# Interface edits to a nanobody against sulfur reduction protein DsrE

The nanobody covers a surface of sulfur reduction protein DsrE made up of one helix face, the loop that follows it, and a neighbouring stretch of chain that runs into a strand.

Target sequence: MKHLILLNDPPYGTERSFNGLRLAYALAKSDPESEITVFLMADAVLCAKTGQKTPEGFYNIERMLHRVFTVKGRVLMCGSGMDARGLTEAEVIEGASRSTMDKLAEATLAADKMLVF

Starting binder sequence: QVQLQESGGGLVQAGGSLRLSCAASGSNFRLAAAGWYRQAPGKQRELVAHSSKPDFIEYADSVKGRFTISRDNAKNTVYLQMNSLKPEDTAVYYCNALFRLSSDSNEYYWGQGTQVTVSS

Predicted structure:
Amino acid sequence: MKHLILLNDPPYGTERSFNGLRLAYALAKSDPESEITVFLMADAVLCAKTGQKTPEGFYNIERMLHRVFTVKGRVLMCGSGMDARGLTEAEVIEGASRSTMDKLAEATLAADKMLVF
Amino acid sequence: QVQLQESGGGLVQAGGSLRLSCAASGSNFRLAAAGWYRQAPGKQRELVAHSSKPDFIEYADSVKGRFTISRDNAKNTVYLQMNSLKPEDTAVYYCNALFRLSSDSNEYYWGQGTQVTVSS
């Protein structure tokens, strides 16, 4: 079952990206046959920025994205959103792919379920 | 084309050690993340250890303190050092890796698996 999780919110200051990543991981754990795609759009592209440090006991969005790889999820990033924020590919986690609106449309058409956070 | 080859499995007595290797071939690709997974008879495949960068390493609770994952990026090789082995560690061990094929493409690959058997 193909799940598309579209994130719009920044890594911190709200909990939507946090909850979207929690659900992505929980879906893959509940059904090993699930195919998880996380698409980072708008301020959510900052979720993939390397070098995030949070206080002990506080969640870390970068680490939650790395956890998506443990369940063989895909992480795609809106390229125009990166460019608008001056976020380069060298500054993001290696497992994330620069992507496009055309690729998001393709993923949306292919998804069995799409969830927007 | 990327291929993964595991080695180092075998039979070992409880309390012993094994070192698994997973060598990746394919000179034009970069290793983005890698992990070890295991499947015992009648059980689901489970994560054992994962490394997506030097400071992101995750272990299953059942192997923490006993197993160590490491990478040699120059050789495109991932290792699993397994110490203080228990009969419960008996399983087929699989390597899985995420390779960056291009700036906009990452793909996952599995090895064929290597049997680890721990006798009591």

Numbering is sequential along each chain and follows no antibody scheme. All structures and binding effects are computed rather than measured, and may be mistaken.

At the start, the binder's CDR2 lies along the target helix from Glu62 to Thr70, CDR1 meets target Glu94, and CDR3 reaches from target Lys72 to Ser97. Each mutant is compared with the parent sequence, meaning the best design up to that point. All edits are in the binder.

Mutant 1. E107W replaces a CDR3 glutamate that has no lasting contact with the target. Introducing it is predicted to lower affinity sharply. No reliable bound arrangement emerges, and the original contacts do not explain the loss.

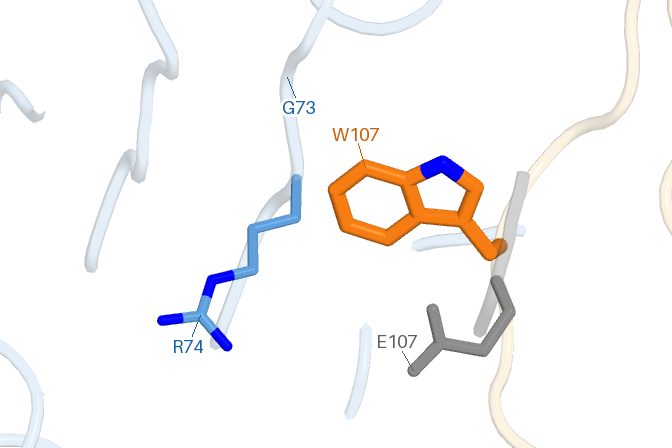
E107W near target Gly73 and Arg74, with the old side chain in gray, the new one in orange and target residues in blue. Dashes in these pictures mark polar contacts in a single prediction; only those that persist from model to model count as bonds in the text.

Mutant 2. Y108Q replaces a CDR3 tyrosine that rests against target Lys72 and Gly73 and hydrogen-bonds to the Gly73 backbone. Under this edit, modelled binding is much worse. The binder can no longer be placed with confidence, perhaps because glutamine lacks the ring's broad packing surface.

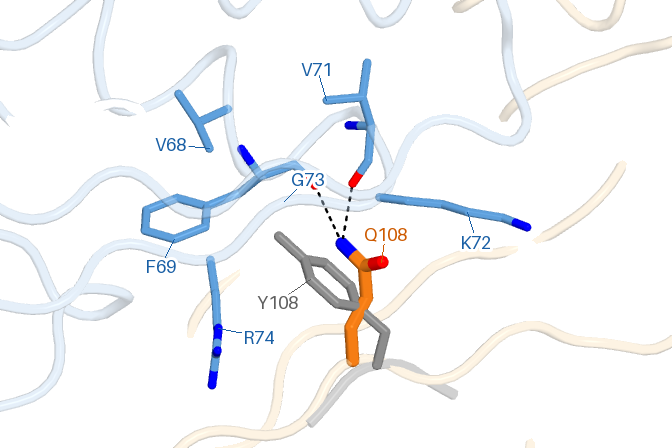
Y108Q with target Phe69, Lys72, Gly73 and their neighbours.

Mutant 3. F56Q replaces a CDR2 phenylalanine lying against target Arg63 and His66. Once it is made, the binder is expected to hold the target far more loosely. The complex becomes uncertain, suggesting that a flexible amide cannot stand in for an aromatic ring against these flat side-chain groups.

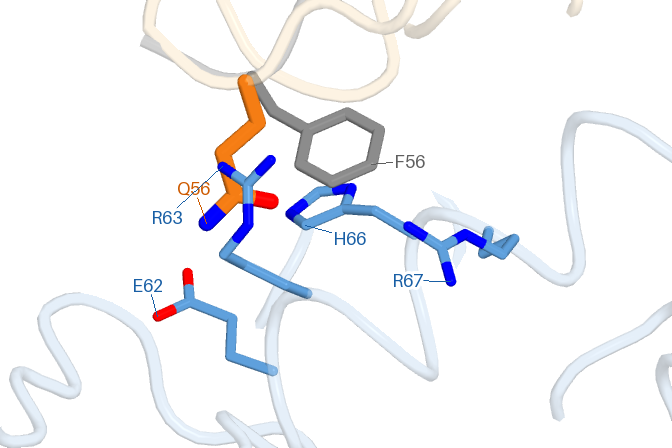
F56Q laid onto the earlier design's pose, with target Glu62, Arg63, His66 and Arg67.

Mutant 4. S103F replaces a CDR3 serine that only grazes target Glu89, Ser97 and Arg98. If it is made, binding is predicted to be far better, and this mutant becomes the parent sequence. Phe103 packs against all three residues plus target Met82 and Val92, and forms a main-chain hydrogen bond with Arg98. Binder Arg100 also gains packing against target Glu94. The ring probably fills a partly hydrophobic patch that serine leaves open, anchoring the loop beside the strand.

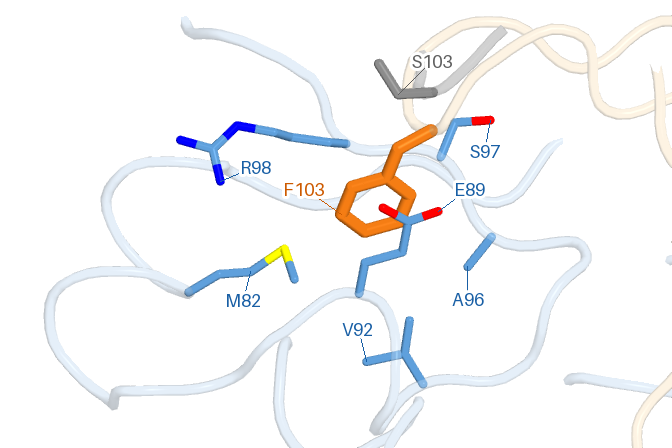
S103F with target Met82, Glu89, Val92, Ala96, Ser97 and Arg98.

Mutant 5. S105D+Y108V changes a CDR3 serine that brushes target Ser97 and the tyrosine on target Lys72 and Gly73. Introducing the pair greatly lowers computed affinity. No dependable complex results. Valine may be too short to replace the tyrosine, although the aspartate could also contribute.

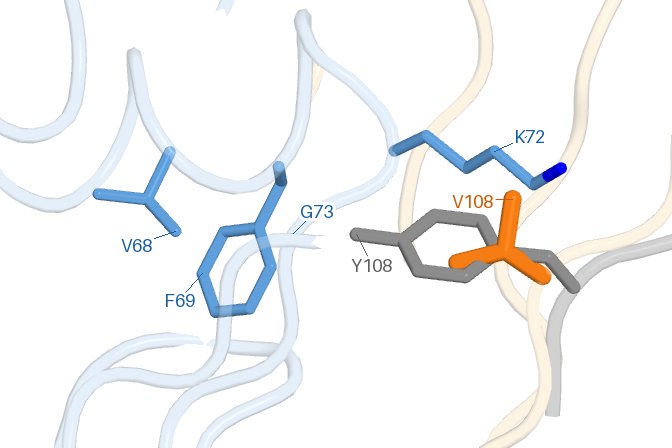
Y108V with target Val68, Phe69, Lys72 and Gly73.

Mutant 6. D104E+Y108R changes the same tyrosine and a CDR3 aspartate in marginal contact with target Ser97 and Arg98. Under these edits, predicted binding is worse. Glu104 packs against target Arg98, while Arg108 retains the Lys72 contact and Gly73 hydrogen bond but not the Gly73 packing. Binder Gln44 reaches target Pro32, but binder Asn96 and Leu98 lose target Lys72 and Gly95, respectively. Those losses, or a positive charge beside Lys72, may outweigh the gains.

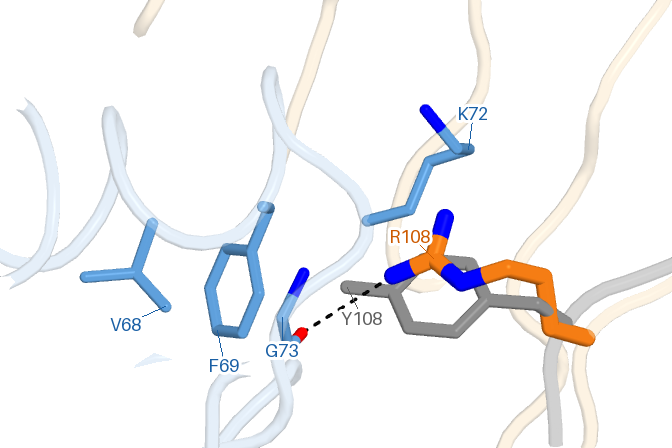
Y108R with target Val68, Phe69, Lys72 and Gly73.

Mutant 7. D104P+Y108E again changes the aspartate near the target strand and the tyrosine on the Lys72 loop. Once both are in place, the binder is modelled as binding far more loosely. Its position is unresolved, even though glutamate could in principle pair with Lys72. Loss of the ring, a proline constraint on CDR3, or both may be responsible.

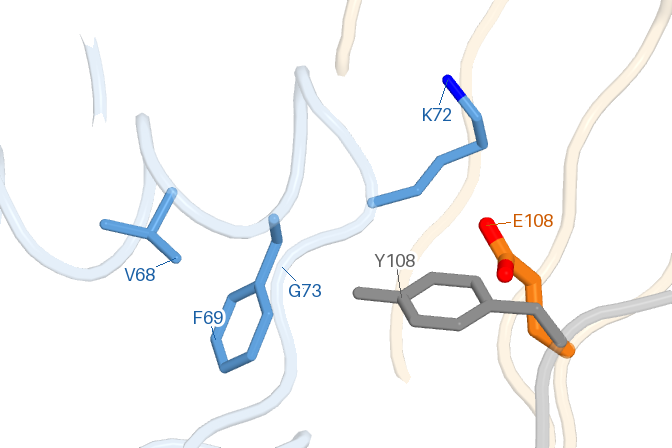
Y108E with target Val68, Phe69, Lys72 and Gly73.

Mutant 8. F103N replaces the ring seated among target Met82, Glu89, Val92, Ser97 and Arg98. If it is made, binding is expected to be much poorer. Asn103 holds no stable contact, and the binder shifts. Together with the serine result, this suggests that the patch needs nonpolar bulk.

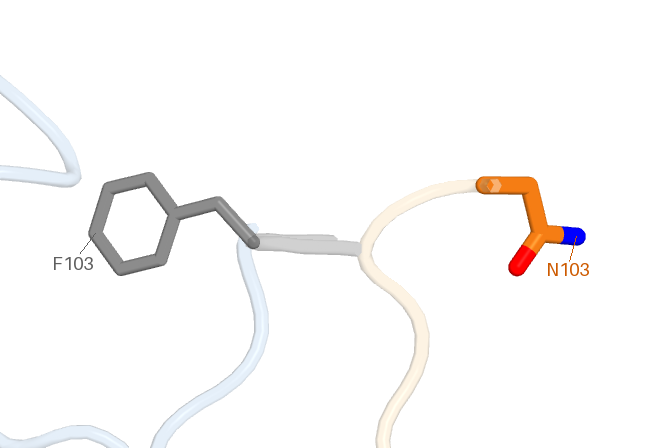
F103N with the old binder laid onto the new pose and no target residue close enough to draw.

Mutant 9. D104W+Y108W enlarges the aspartate that skims target Ser97 and Arg98 and the tyrosine on target Lys72 and Gly73. Introducing both lowers predicted affinity. Trp104 lies against target Arg98, Ser99 and Thr100. Trp108 meets target Phe69 and Lys72 and hydrogen-bonds to the Lys72 and Gly73 backbones, while binder Asn106 gains contacts with target Gly95 and Ser97. These added contacts do not explain the decline.

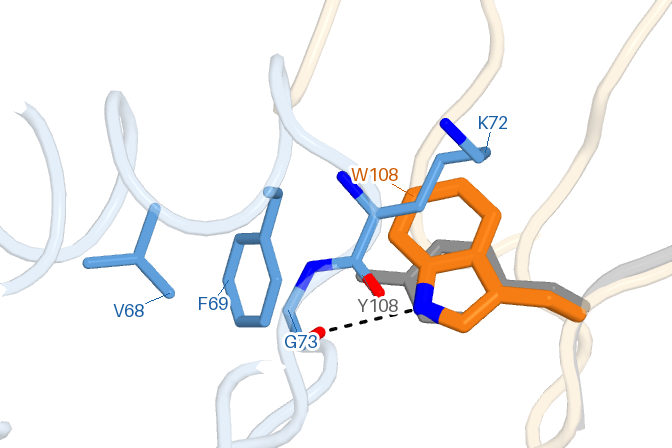
Y108W with target Val68, Phe69, Lys72 and Gly73.

Mutant 10. E58F replaces a CDR2 glutamate that forms a salt bridge with target Arg67. Under this edit, computed binding is better, and it joins S103F in the parent sequence. Phe58 now packs against Arg67. Surface salt bridges often yield little because water competes for both charges, so a ring lying along the arginine plausibly offers more.

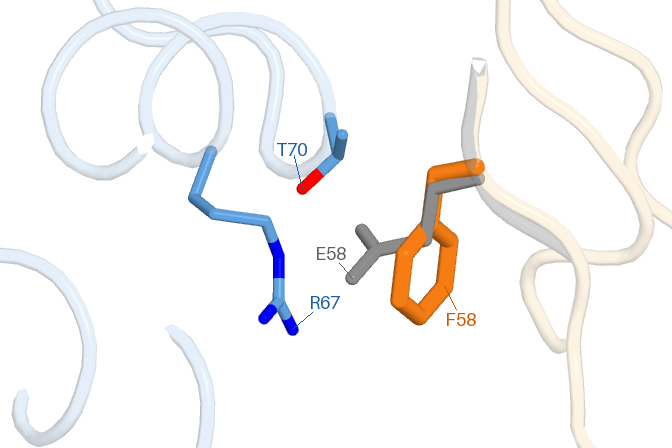
E58F with target Arg67 and Thr70.

Mutant 11. R30K+Y108F changes a CDR1 arginine salt-bridged to target Glu94 and the tyrosine hydrogen-bonded to target Gly73. Once both are made, the binder is predicted to bind more loosely. Lys30 hardly reaches Glu94, and Phe108 packs against target Phe69, Lys72 and Gly73 without the hydrogen bond. Each conservative edit removes a polar interaction, and either could account for the result.

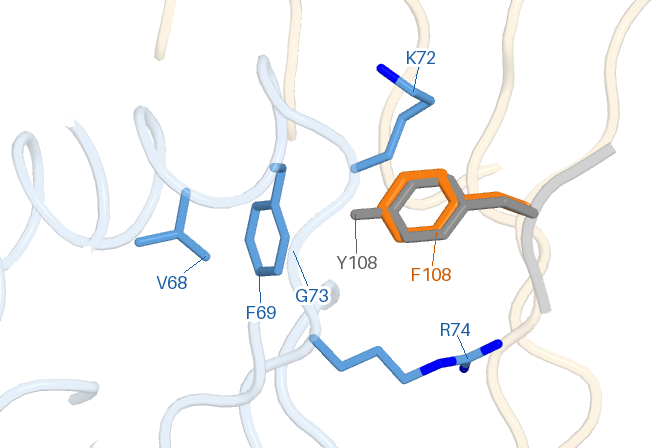
Y108F with target Val68, Phe69, Lys72, Gly73 and Arg74.

Mutant 12. S52K replaces a CDR2 serine hydrogen-bonded to target His66. If it is made, binding is expected to be far poorer. No convincing placement remains, possibly because a long, charged side chain cannot fit where serine sits against the helix.

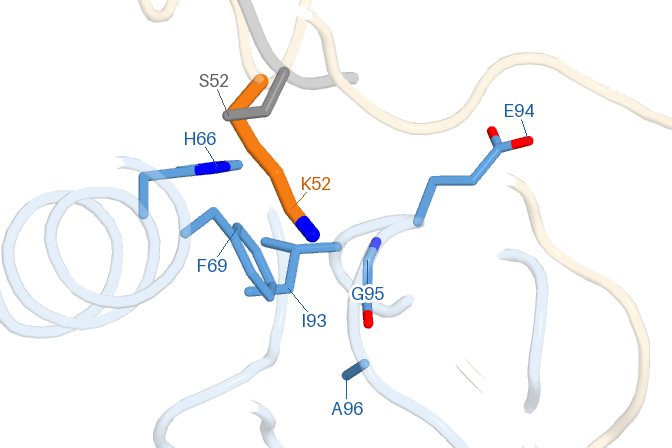
S52K laid onto the earlier design's pose, with target His66, Phe69 and Ile93 through Ala96.

Mutant 13. N96Q lengthens a CDR3 asparagine that rests against target Lys72. Introducing it lowers modelled affinity. Gln96 makes only glancing contact with target Phe69 and Lys72. Binder Trp110 loses its packing against Lys72, although binder Arg100 gains some against target Glu89. The extra methylene may disturb a close fit around the lysine.

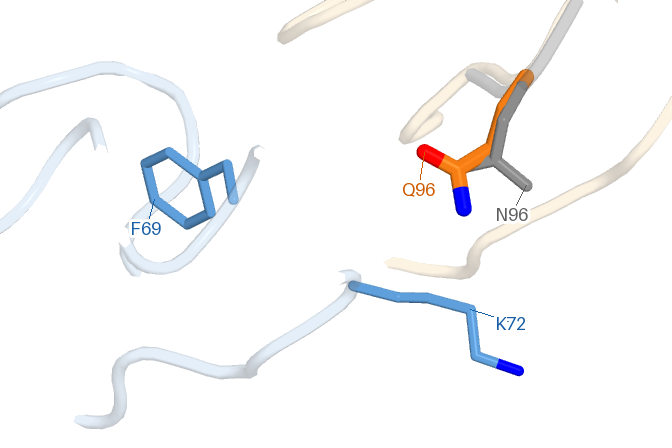
N96Q with target Phe69 and Lys72.

Mutant 14. R30H alone replaces the arginine paired with target Glu94. Under this edit, predicted binding is worse. His30 scarcely contacts Glu94, which instead forms a salt bridge with binder Lys53. Since lysine at position 30 also loses the bridge, arginine's reach and geometry appear to matter in addition to its charge.

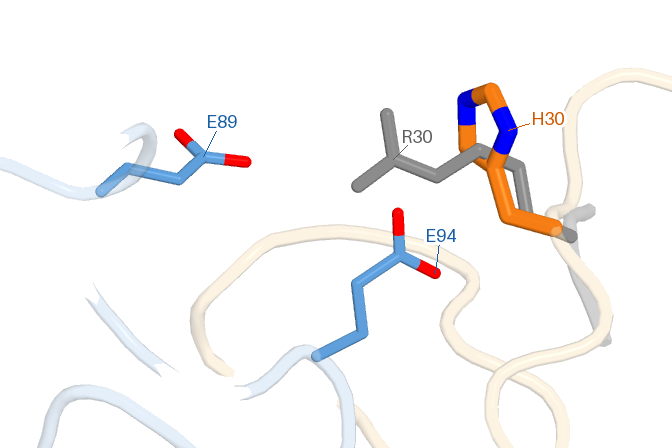
R30H with target Glu89 and Glu94.

Mutant 15. K53S+S105R changes the serine that brushes target Ser97 and a CDR2 lysine that has packing and a main-chain hydrogen bond with target Glu94. Once both are made, the binder is predicted to bind more tightly, and the pair enters the parent sequence. Ser53 and Arg105 only graze target His66 and Ser97, respectively. Binder Asn106 gains a hydrogen bond to the Glu94 backbone, while binder Leu47 loses target Thr70. The benefit may come from a rearrangement around Glu94, but cannot be assigned to either edit.

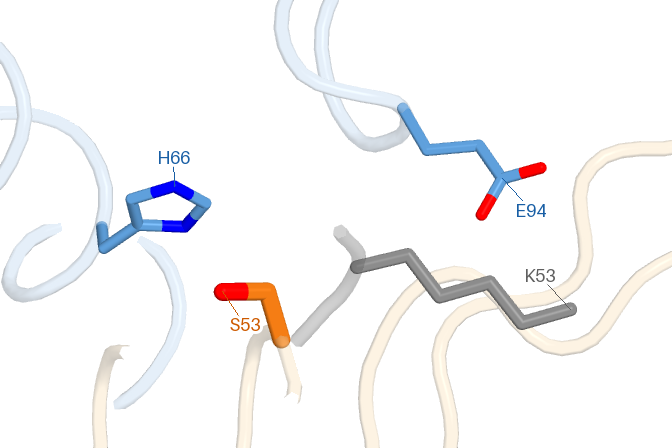
K53S with target His66 and Glu94.

Mutant 16. S53H replaces the new serine, which lightly touches target His66. If it is made, binding is expected to be comparable, so the parent sequence is kept. His53 makes similarly slight contact. Binder Leu47 regains target Thr70, and binder Asn106 trades hydrogen bonds to the target Glu94 and Gly95 backbones for packing against Gly95. These changes may roughly cancel.

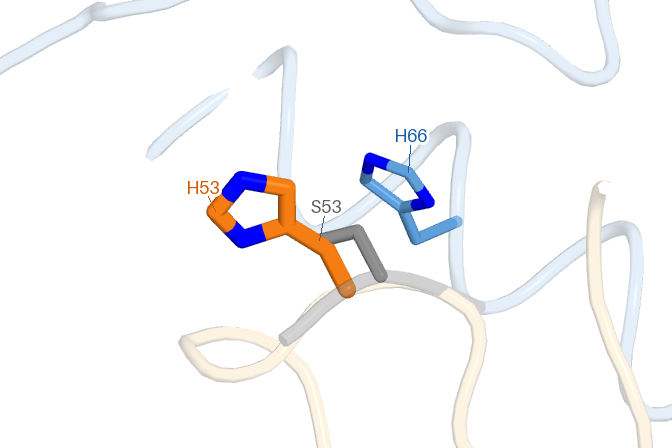
S53H with target His66.

The best design overall is mutant 15, which carries K53S+E58F+S103F+S105R. Its interface is modelled with confidence, and its predicted binding is far better than that of the starting binder.

Final binder sequence: QVQLQESGGGLVQAGGSLRLSCAASGSNFRLAAAGWYRQAPGKQRELVAHSSSPDFIFYADSVKGRFTISRDNAKNTVYLQMNSLKPEDTAVYYCNALFRLSFDRNEYYWGQGTQVTVSS

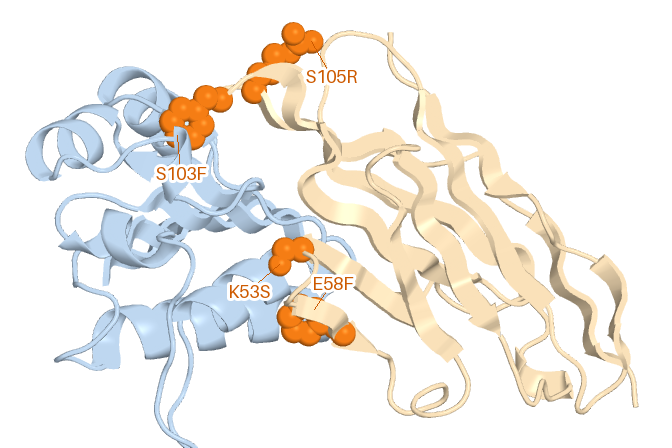
The final complex, with the target in pale blue, the binder in pale orange and side chains that differ from the start as orange spheres.

On this target, the predictions favor aromatic anchors. Binder Phe103 brings the largest gain by covering the patch around target Met82 and Val92. Binder Phe56 and Phe58 cover the helix around target Arg63, His66 and Arg67. At the target's Lys72–Gly73 loop, binder Tyr108 supplies both a ring and a hydrogen bond, supported by a compact Asn96. The predictions also favor arginine at binder position 30, facing target Glu94, and a small serine at 52, while position 53 accepts serine or histidine.

They disfavor polar amides at binder positions 56 and 103, lysine at 52, glutamine at 96, tryptophan at 107 and loss of Arg30. Every mutant lacking Tyr108 is also predicted to bind less well, even when it gains contacts, although most of these carry a second edit.